The target is a TfoX N-terminal domain-containing protein from Enterobacterales.

Target sequence: MPVYDELTQYILDQIAPLGRFAVRRMFGCTALFHDGLMVLLIDPAGRLFLKTDADSLSRFTAAGCEPFTYTRRGADGTMKAVALSFYTLPDALLEDQEALIAWVRSAIDAAKRADHGKKRAARPPRPAAG

Starting minibinder sequence: QLRTEFSRAQAAYIHHKFRKEVGRSGSPEQFLEFLRELARENGYDEEALRRAMVEFFRKAAKRARRKGRPDAGLLAAFAAFLQ

In silico complex, binder last:
Amino acid sequence: MPVYDELTQYILDQIAPLGRFAVRRMFGCTALFHDGLMVLLIDPAGRLFLKTDADSLSRFTAAGCEPFTYTRRGADGTMKAVALSFYTLPDALLEDQEALIAWVRSAIDAAKRADHGKKRAARPPRPAAG
Amino acid sequence: QLRTEFSRAQAAYIHHKFRKEVGRSGSPEQFLEFLRELARENGYDEEALRRAMVEFFRKAAKRARRKGRPDAGLLAAFAAFLQ
Repeated sequence: MPVYDELTQYILDQIAPLGRFAVRRMFGCTALFHDGLMVLLIDPAGRLFLKTDADSLSRFTAAGCEPFTYTRRGADGTMKAVALSFYTLPDALLEDQEALIAWVRSAIDAAKRADHGKKRAARPPRPAAG
Repeated sequence: QLRTEFSRAQAAYIHHKFRKEVGRSGSPEQFLEFLRELARENGYDEEALRRAMVEFFRKAAKRARRKGRPDAGLLAAFAAFLQ
């Protein structure tokens, strides 16, 4: 069994009803993946960030949430700030597991929408049950 | 040397750990003792930890009140005791 720090393990336990998450180190953070899509980041300070898209963004900005950025070396050797479509969680969600799960589900949905926009051209939708 | 900064996620974890180890009926007095032991064991600044937990409980109580949750009063009592 992989051993994660206590905060990461706690978050995984709290969101377990959403299914299995894979954990990787990315962008100087701990990144949680659902079905191969990155949905949550934990930075070294212990802040959580959730995947957003155009549909969900206004909830985050209305709550005063801040975007995630990181620095990477550009092709010219200078350091460049890169913004990801990830925003901090609203302050009180972390004491309310039901609310945390709902917001993480929103992040999963945002990640799926972004991924489907890149890959869906050749695959028909699955028929609804009648 | 002593850890003096705690995120909201870390505060939520600490509260969760308290409830798991002491029980859902744990009192604010027991929580303060729990924080003291936790700080001693892990090299945390006790005062900074207490302040972080006050903020956690204050915001949790405010949200619980807005949602009509039954634990709003208990969360507020934890914040008031630790303050």

All structures and outcomes here are computed predictions, and nothing has been measured in the lab.

Round 1 makes the replacement S7T in the starting design, the first parent, and predicted binding is weaker. The binder's Ser7, in the loop before helix 1, rests against target Gly46 and hydrogen-bonds to its backbone. Threonine keeps a hydroxyl, but its extra methyl may crowd that close approach. The variant cannot be placed reliably, so Ser7 stays.

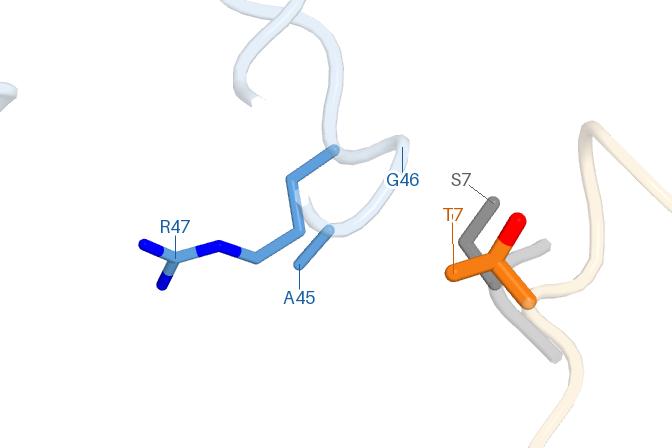
S7T beside target Ala45, Gly46 and Arg47, with the old side chain in gray, the new one in orange and target residues in blue. Only one of the repeated predictions is pictured each time, with dashes for its possible hydrogen bonds; the description keeps to bonds found in a majority of the models.

Round 2, Q10D, is predicted to destabilize the complex severely. The parent's Gln10, on helix 1, only grazes target Leu7, Ala45 and Gly46. No dependable arrangement emerges for aspartate, whose charge may be poorly tolerated beside this largely nonpolar patch. Gln10 is kept.

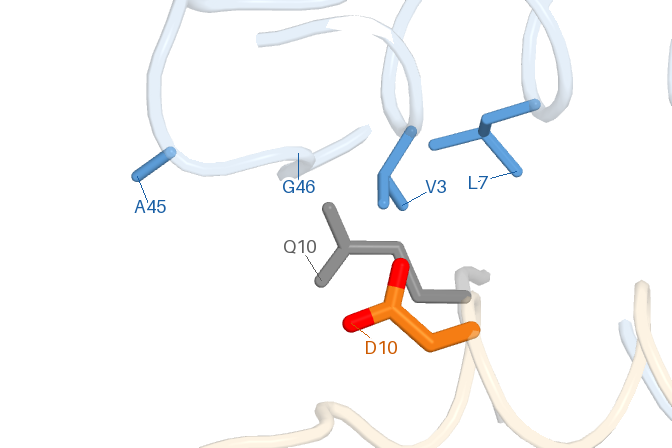
Q10D near target Val3, Leu7, Ala45 and Gly46.

In round 3, K59R gives a poorer predicted binder. Lys59, on the binder's helix 3, forms a salt bridge with target Asp91. Arginine preserves the charge, but the modelled complex is too uncertain to show why that is not enough. The parent stands.

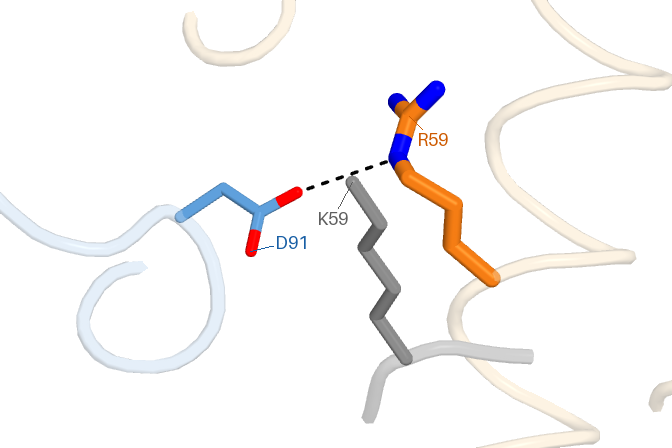
K59R next to target Asp91.

Round 4 tries S7V, and computed binding goes down sharply. Valine is branched like threonine and also lacks a hydroxyl to offer the backbone of target Gly46. That could explain the larger loss, though there is no trustworthy structure to confirm it. Serine remains.

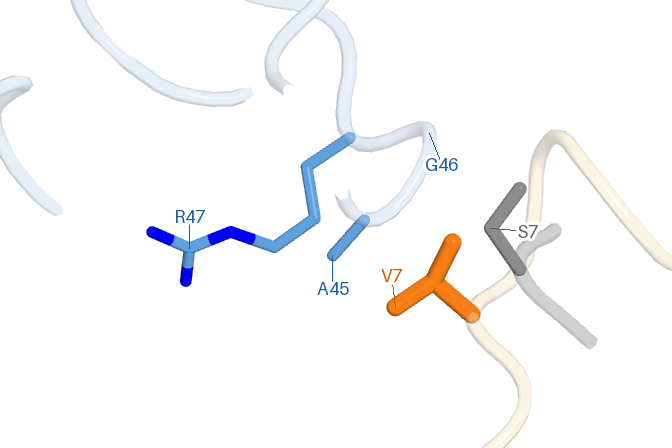
S7V with target Ala45, Gly46 and Arg47.

With F56I in round 5, predicted binding is about the same. On helix 3, the parent's Phe56 lies against target Glu95, whereas isoleucine just brushes Leu94 and Glu95. The ring's contact seems to contribute little, and the replacement is not adopted.

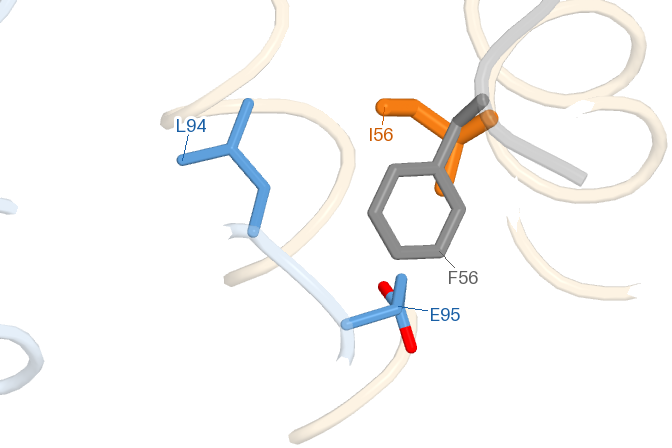
F56I alongside target Leu94 and Glu95.

Round 6, A60H, leaves computed binding essentially level. Alanine and histidine both touch target Glu95 from helix 3, so there appears to be room for the ring. The binder's Arg63 loses its salt bridge to target Asp96, with no evident net cost. Ala60 stays.

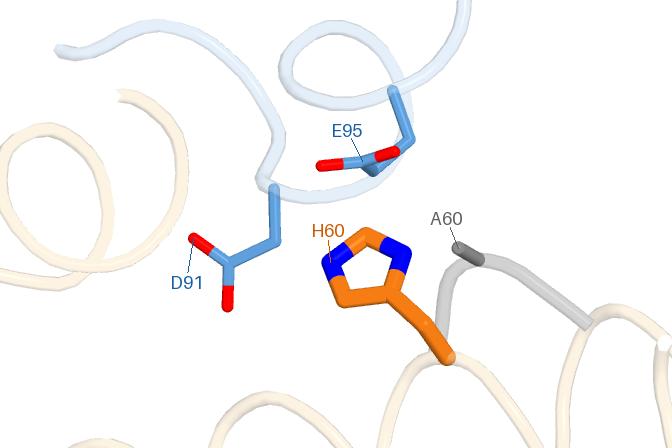
A60H near target Asp91 and Glu95.

Round 7 introduces E5Y, which is predicted to stabilize the complex. Glu5, in the binder's opening loop, has no lasting contact with the target, while tyrosine settles against target Ala45. Covering that small nonpolar side chain with a ring plausibly helps, even though the bridge from binder Arg63 to target Asp96 disappears here too. This variant becomes the parent.

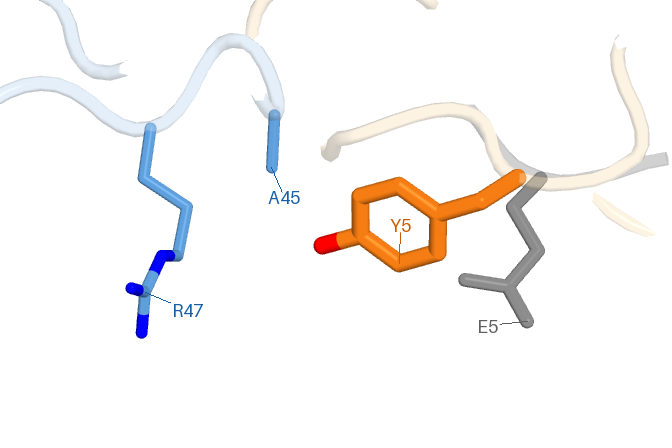
E5Y beside target Ala45 and Arg47.

Round 8 adds R63I, and the design is predicted to bind better. The parent's Arg63, on helix 3, now only leans on target Ala92. Isoleucine meets Ala92, Glu95 and Asp96, suggesting that a compact, branched side chain fits this surface better than a long, flexible one. Elsewhere, binder Ala12 gains contact with target Tyr10 and binder Lys59 with target Glu95, while binder Ala9 and Gln10 part from target Leu48 and Val3, respectively. E5Y/R63I is carried forward.

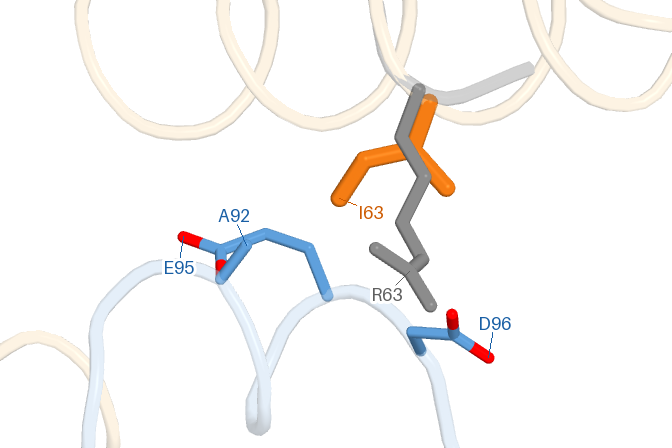
R63I with target Ala92, Glu95 and Asp96, the old binder overlaid on the new pose.

In round 9, A9Y makes predicted binding much weaker. The parent's Ala9 sits on helix 1 with its methyl against target Leu94. A tyrosine ring is probably too bulky for this spot, although the variant yields no reliable binding geometry. Alanine is retained.

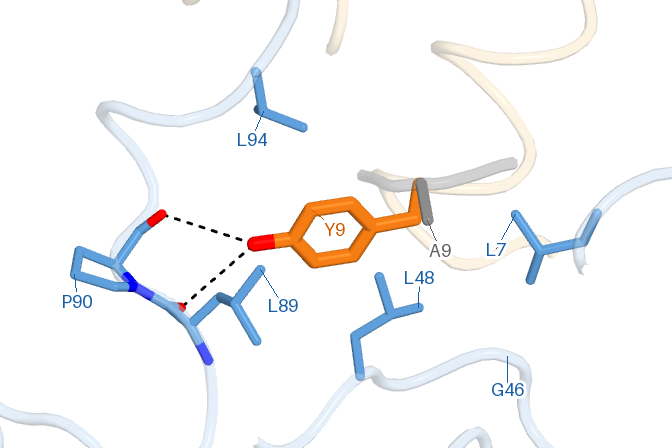
A9Y among target Leu7, Gly46, Leu48, Leu89, Pro90 and Leu94.

Round 10 tests Q10I, and computed binding holds about steady. Where glutamine skims the surface, isoleucine nestles against target Val3, Tyr4 and Leu7. Binder Arg3 also touches and hydrogen-bonds to target Tyr4, and binder Tyr13 reaches target Val3. The patch seems to accept a nonpolar group far more readily than aspartate, but the added contacts bring no clear gain, so the parent is unchanged.

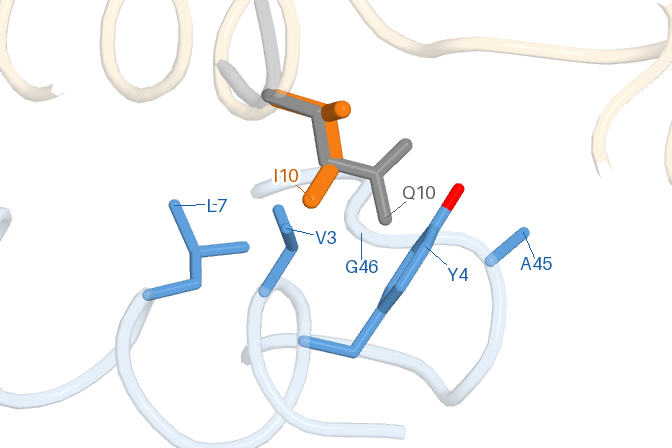
Q10I near target Val3, Tyr4, Leu7, Ala45 and Gly46.

Round 11, S7M, produces a far poorer predicted binder. The parent's Ser7 hydrogen-bonds to the backbone of target Gly46 and lies against Gly46 and Arg47, while methionine holds no consistent contact. The binder shifts: its Tyr5 leaves target Ala45 for Gly46, Arg47 and a hydrogen bond to the Leu48 backbone, and its Ala9 and Ala12 lose target Leu94. Together with the threonine and valine results, this suggests that a small hydroxyl side chain seats the loop. Ser7 is kept.

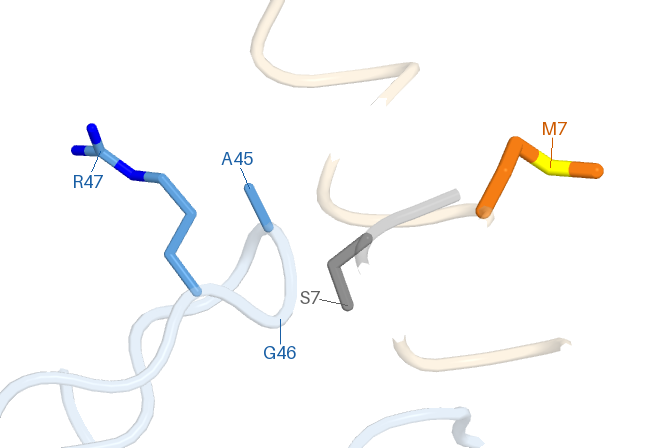
S7M alongside target Ala45, Gly46 and Arg47.

Round 12 applies K59R to the current parent, and it is again predicted to bind worse. Lysine touches target Asp91 and Glu95 and forms a salt bridge with Asp91. Arginine abandons Asp91 and pairs with Glu95 instead. The choice of acidic partner apparently matters, and Lys59 remains.

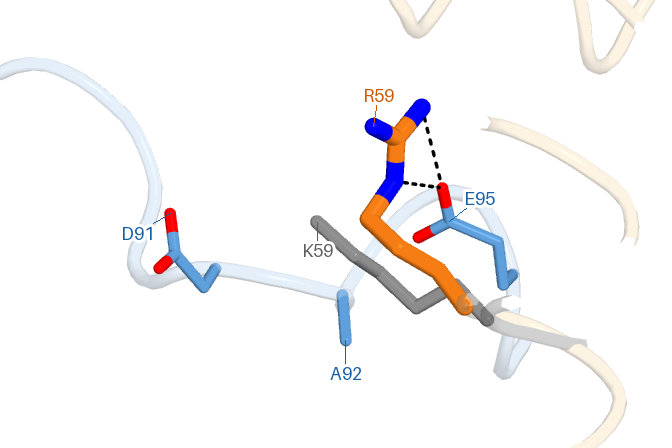
K59R with target Asp91, Ala92 and Glu95.

With R8Y in round 13, computed binding goes up. Arg8, on the binder's helix 1, bridges to target Asp91 in the starting design but by now only grazes Asp91, Leu94 and Glu95. Tyrosine lies against all of them and hydrogen-bonds to Glu95, so a broad ring with a polar tip seems to suit this mixed surface.

Binder Ala9 regains target Leu48, binder Lys67 settles against target Asp96, and binder Arg69 hydrogen-bonds to the backbone of target Glu95. In exchange, binder Ala9 and Ala12 lose target Leu94, and Ala12 also leaves target Tyr10. The parent becomes E5Y/R8Y/R63I.

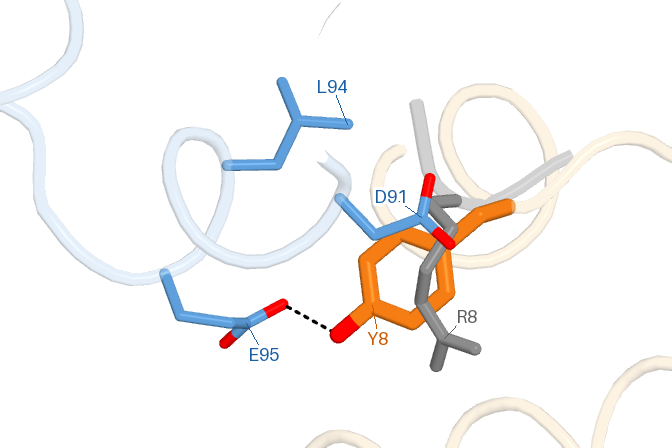
R8Y beside target Asp91, Leu94 and Glu95.

Round 14, I63M, is predicted to destabilize the complex greatly. Isoleucine spans target Ala92 and Glu95, but methionine keeps only Ala92, and binder Lys67 no longer lies closely against target Asp96. Like arginine, methionine is long and flexible, which supports the idea that shape matters here beyond hydrophobicity. Ile63 stays.

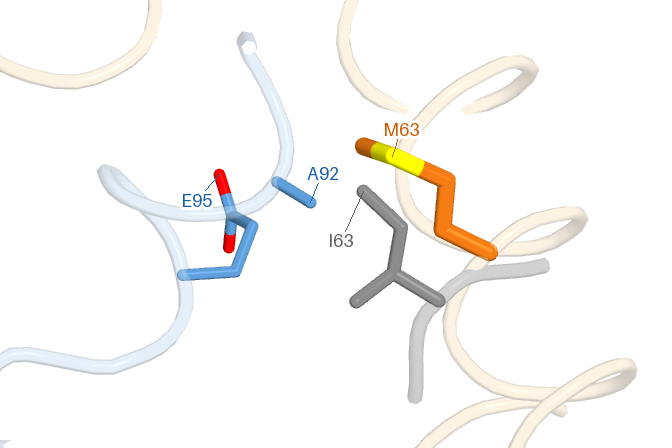
I63M next to target Ala92 and Glu95.

Round 15 makes H16V, and predicted binding is weaker. Both side chains touch target Tyr10 from helix 1, so the contacts alone do not explain the loss. Histidine's flat ring may match the tyrosine better than the shorter valine does. His16 is retained.

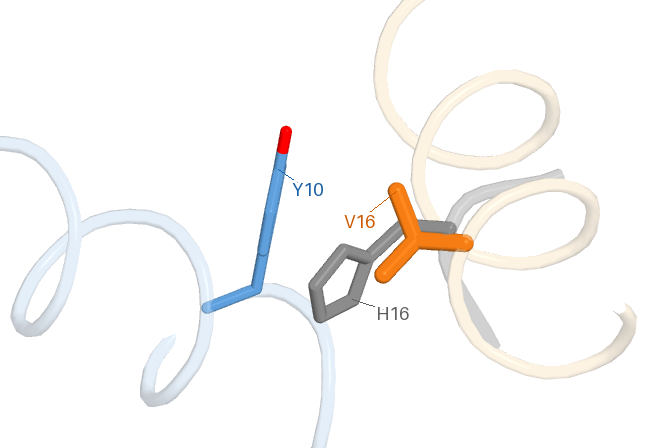
H16V beside target Tyr10.

In round 16, A9L sends computed binding down. Alanine touches only target Leu48, whereas leucine reaches Leu7, Tyr10, Ile11, Leu48 and Leu94. Binder Tyr13 gains target Leu7, but binder Ser7 loses target Arg47. As with tyrosine, extra bulk may disturb the seating of helix 1, even in a hydrophobic pocket. The replacement is dropped.

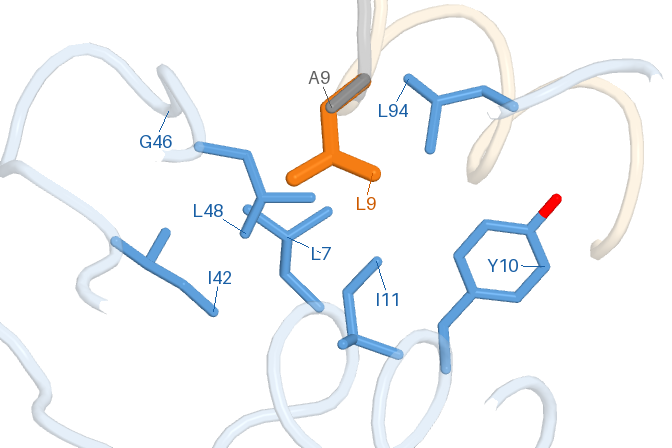
A9L among target Leu7, Tyr10, Ile11, Ile42, Gly46, Leu48 and Leu94.

The best design overall is E5Y/R8Y/R63I. It is predicted to bind far better than the starting design, and its interface is modelled with confidence.

Final sequence: QLRTYFSYAQAAYIHHKFRKEVGRSGSPEQFLEFLRELARENGYDEEALRRAMVEFFRKAAKIARRKGRPDAGLLAAFAAFLQ

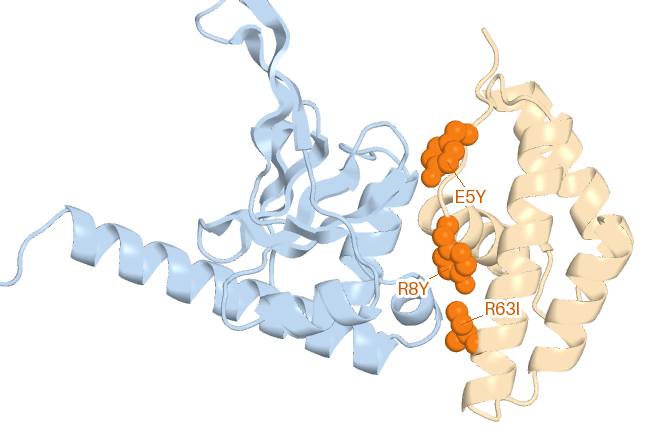
The whole final complex, with the target in pale blue, the binder in pale orange and the E5Y/R8Y/R63I side chains as orange spheres.

The predictions favor a binder that fits closely against the target's Ala45–Leu48 segment and its acidic Asp91–Asp96 stretch. At the first, they favor tyrosine at binder position 5 to cover target Ala45, serine at 7 to bond with the backbone of target Gly46, and a small alanine at 9 against target Leu48. Along the acidic stretch, shape appears to count as well as charge. The preferred binder residues are tyrosine at 8, a branched isoleucine at 63, and lysine at 59 paired with target Asp91. Against target Tyr10, histidine at binder position 16 is favored over valine.

The binder's Tyr13 and Lys17 also engage target Glu6, and its Lys67 and Arg69 pair with target Asp96 and Glu95, though none of these positions is tested. Binder positions 10 and 56 tolerate isoleucine, and 60 tolerates histidine, without predicted benefit.

The predictions disfavor larger side chains at binder positions 7 and 9, aspartate at 10, arginine at 59 and long, flexible residues at 63. On this surface, a conservative replacement can weaken predicted binding, and added contacts do not always strengthen it.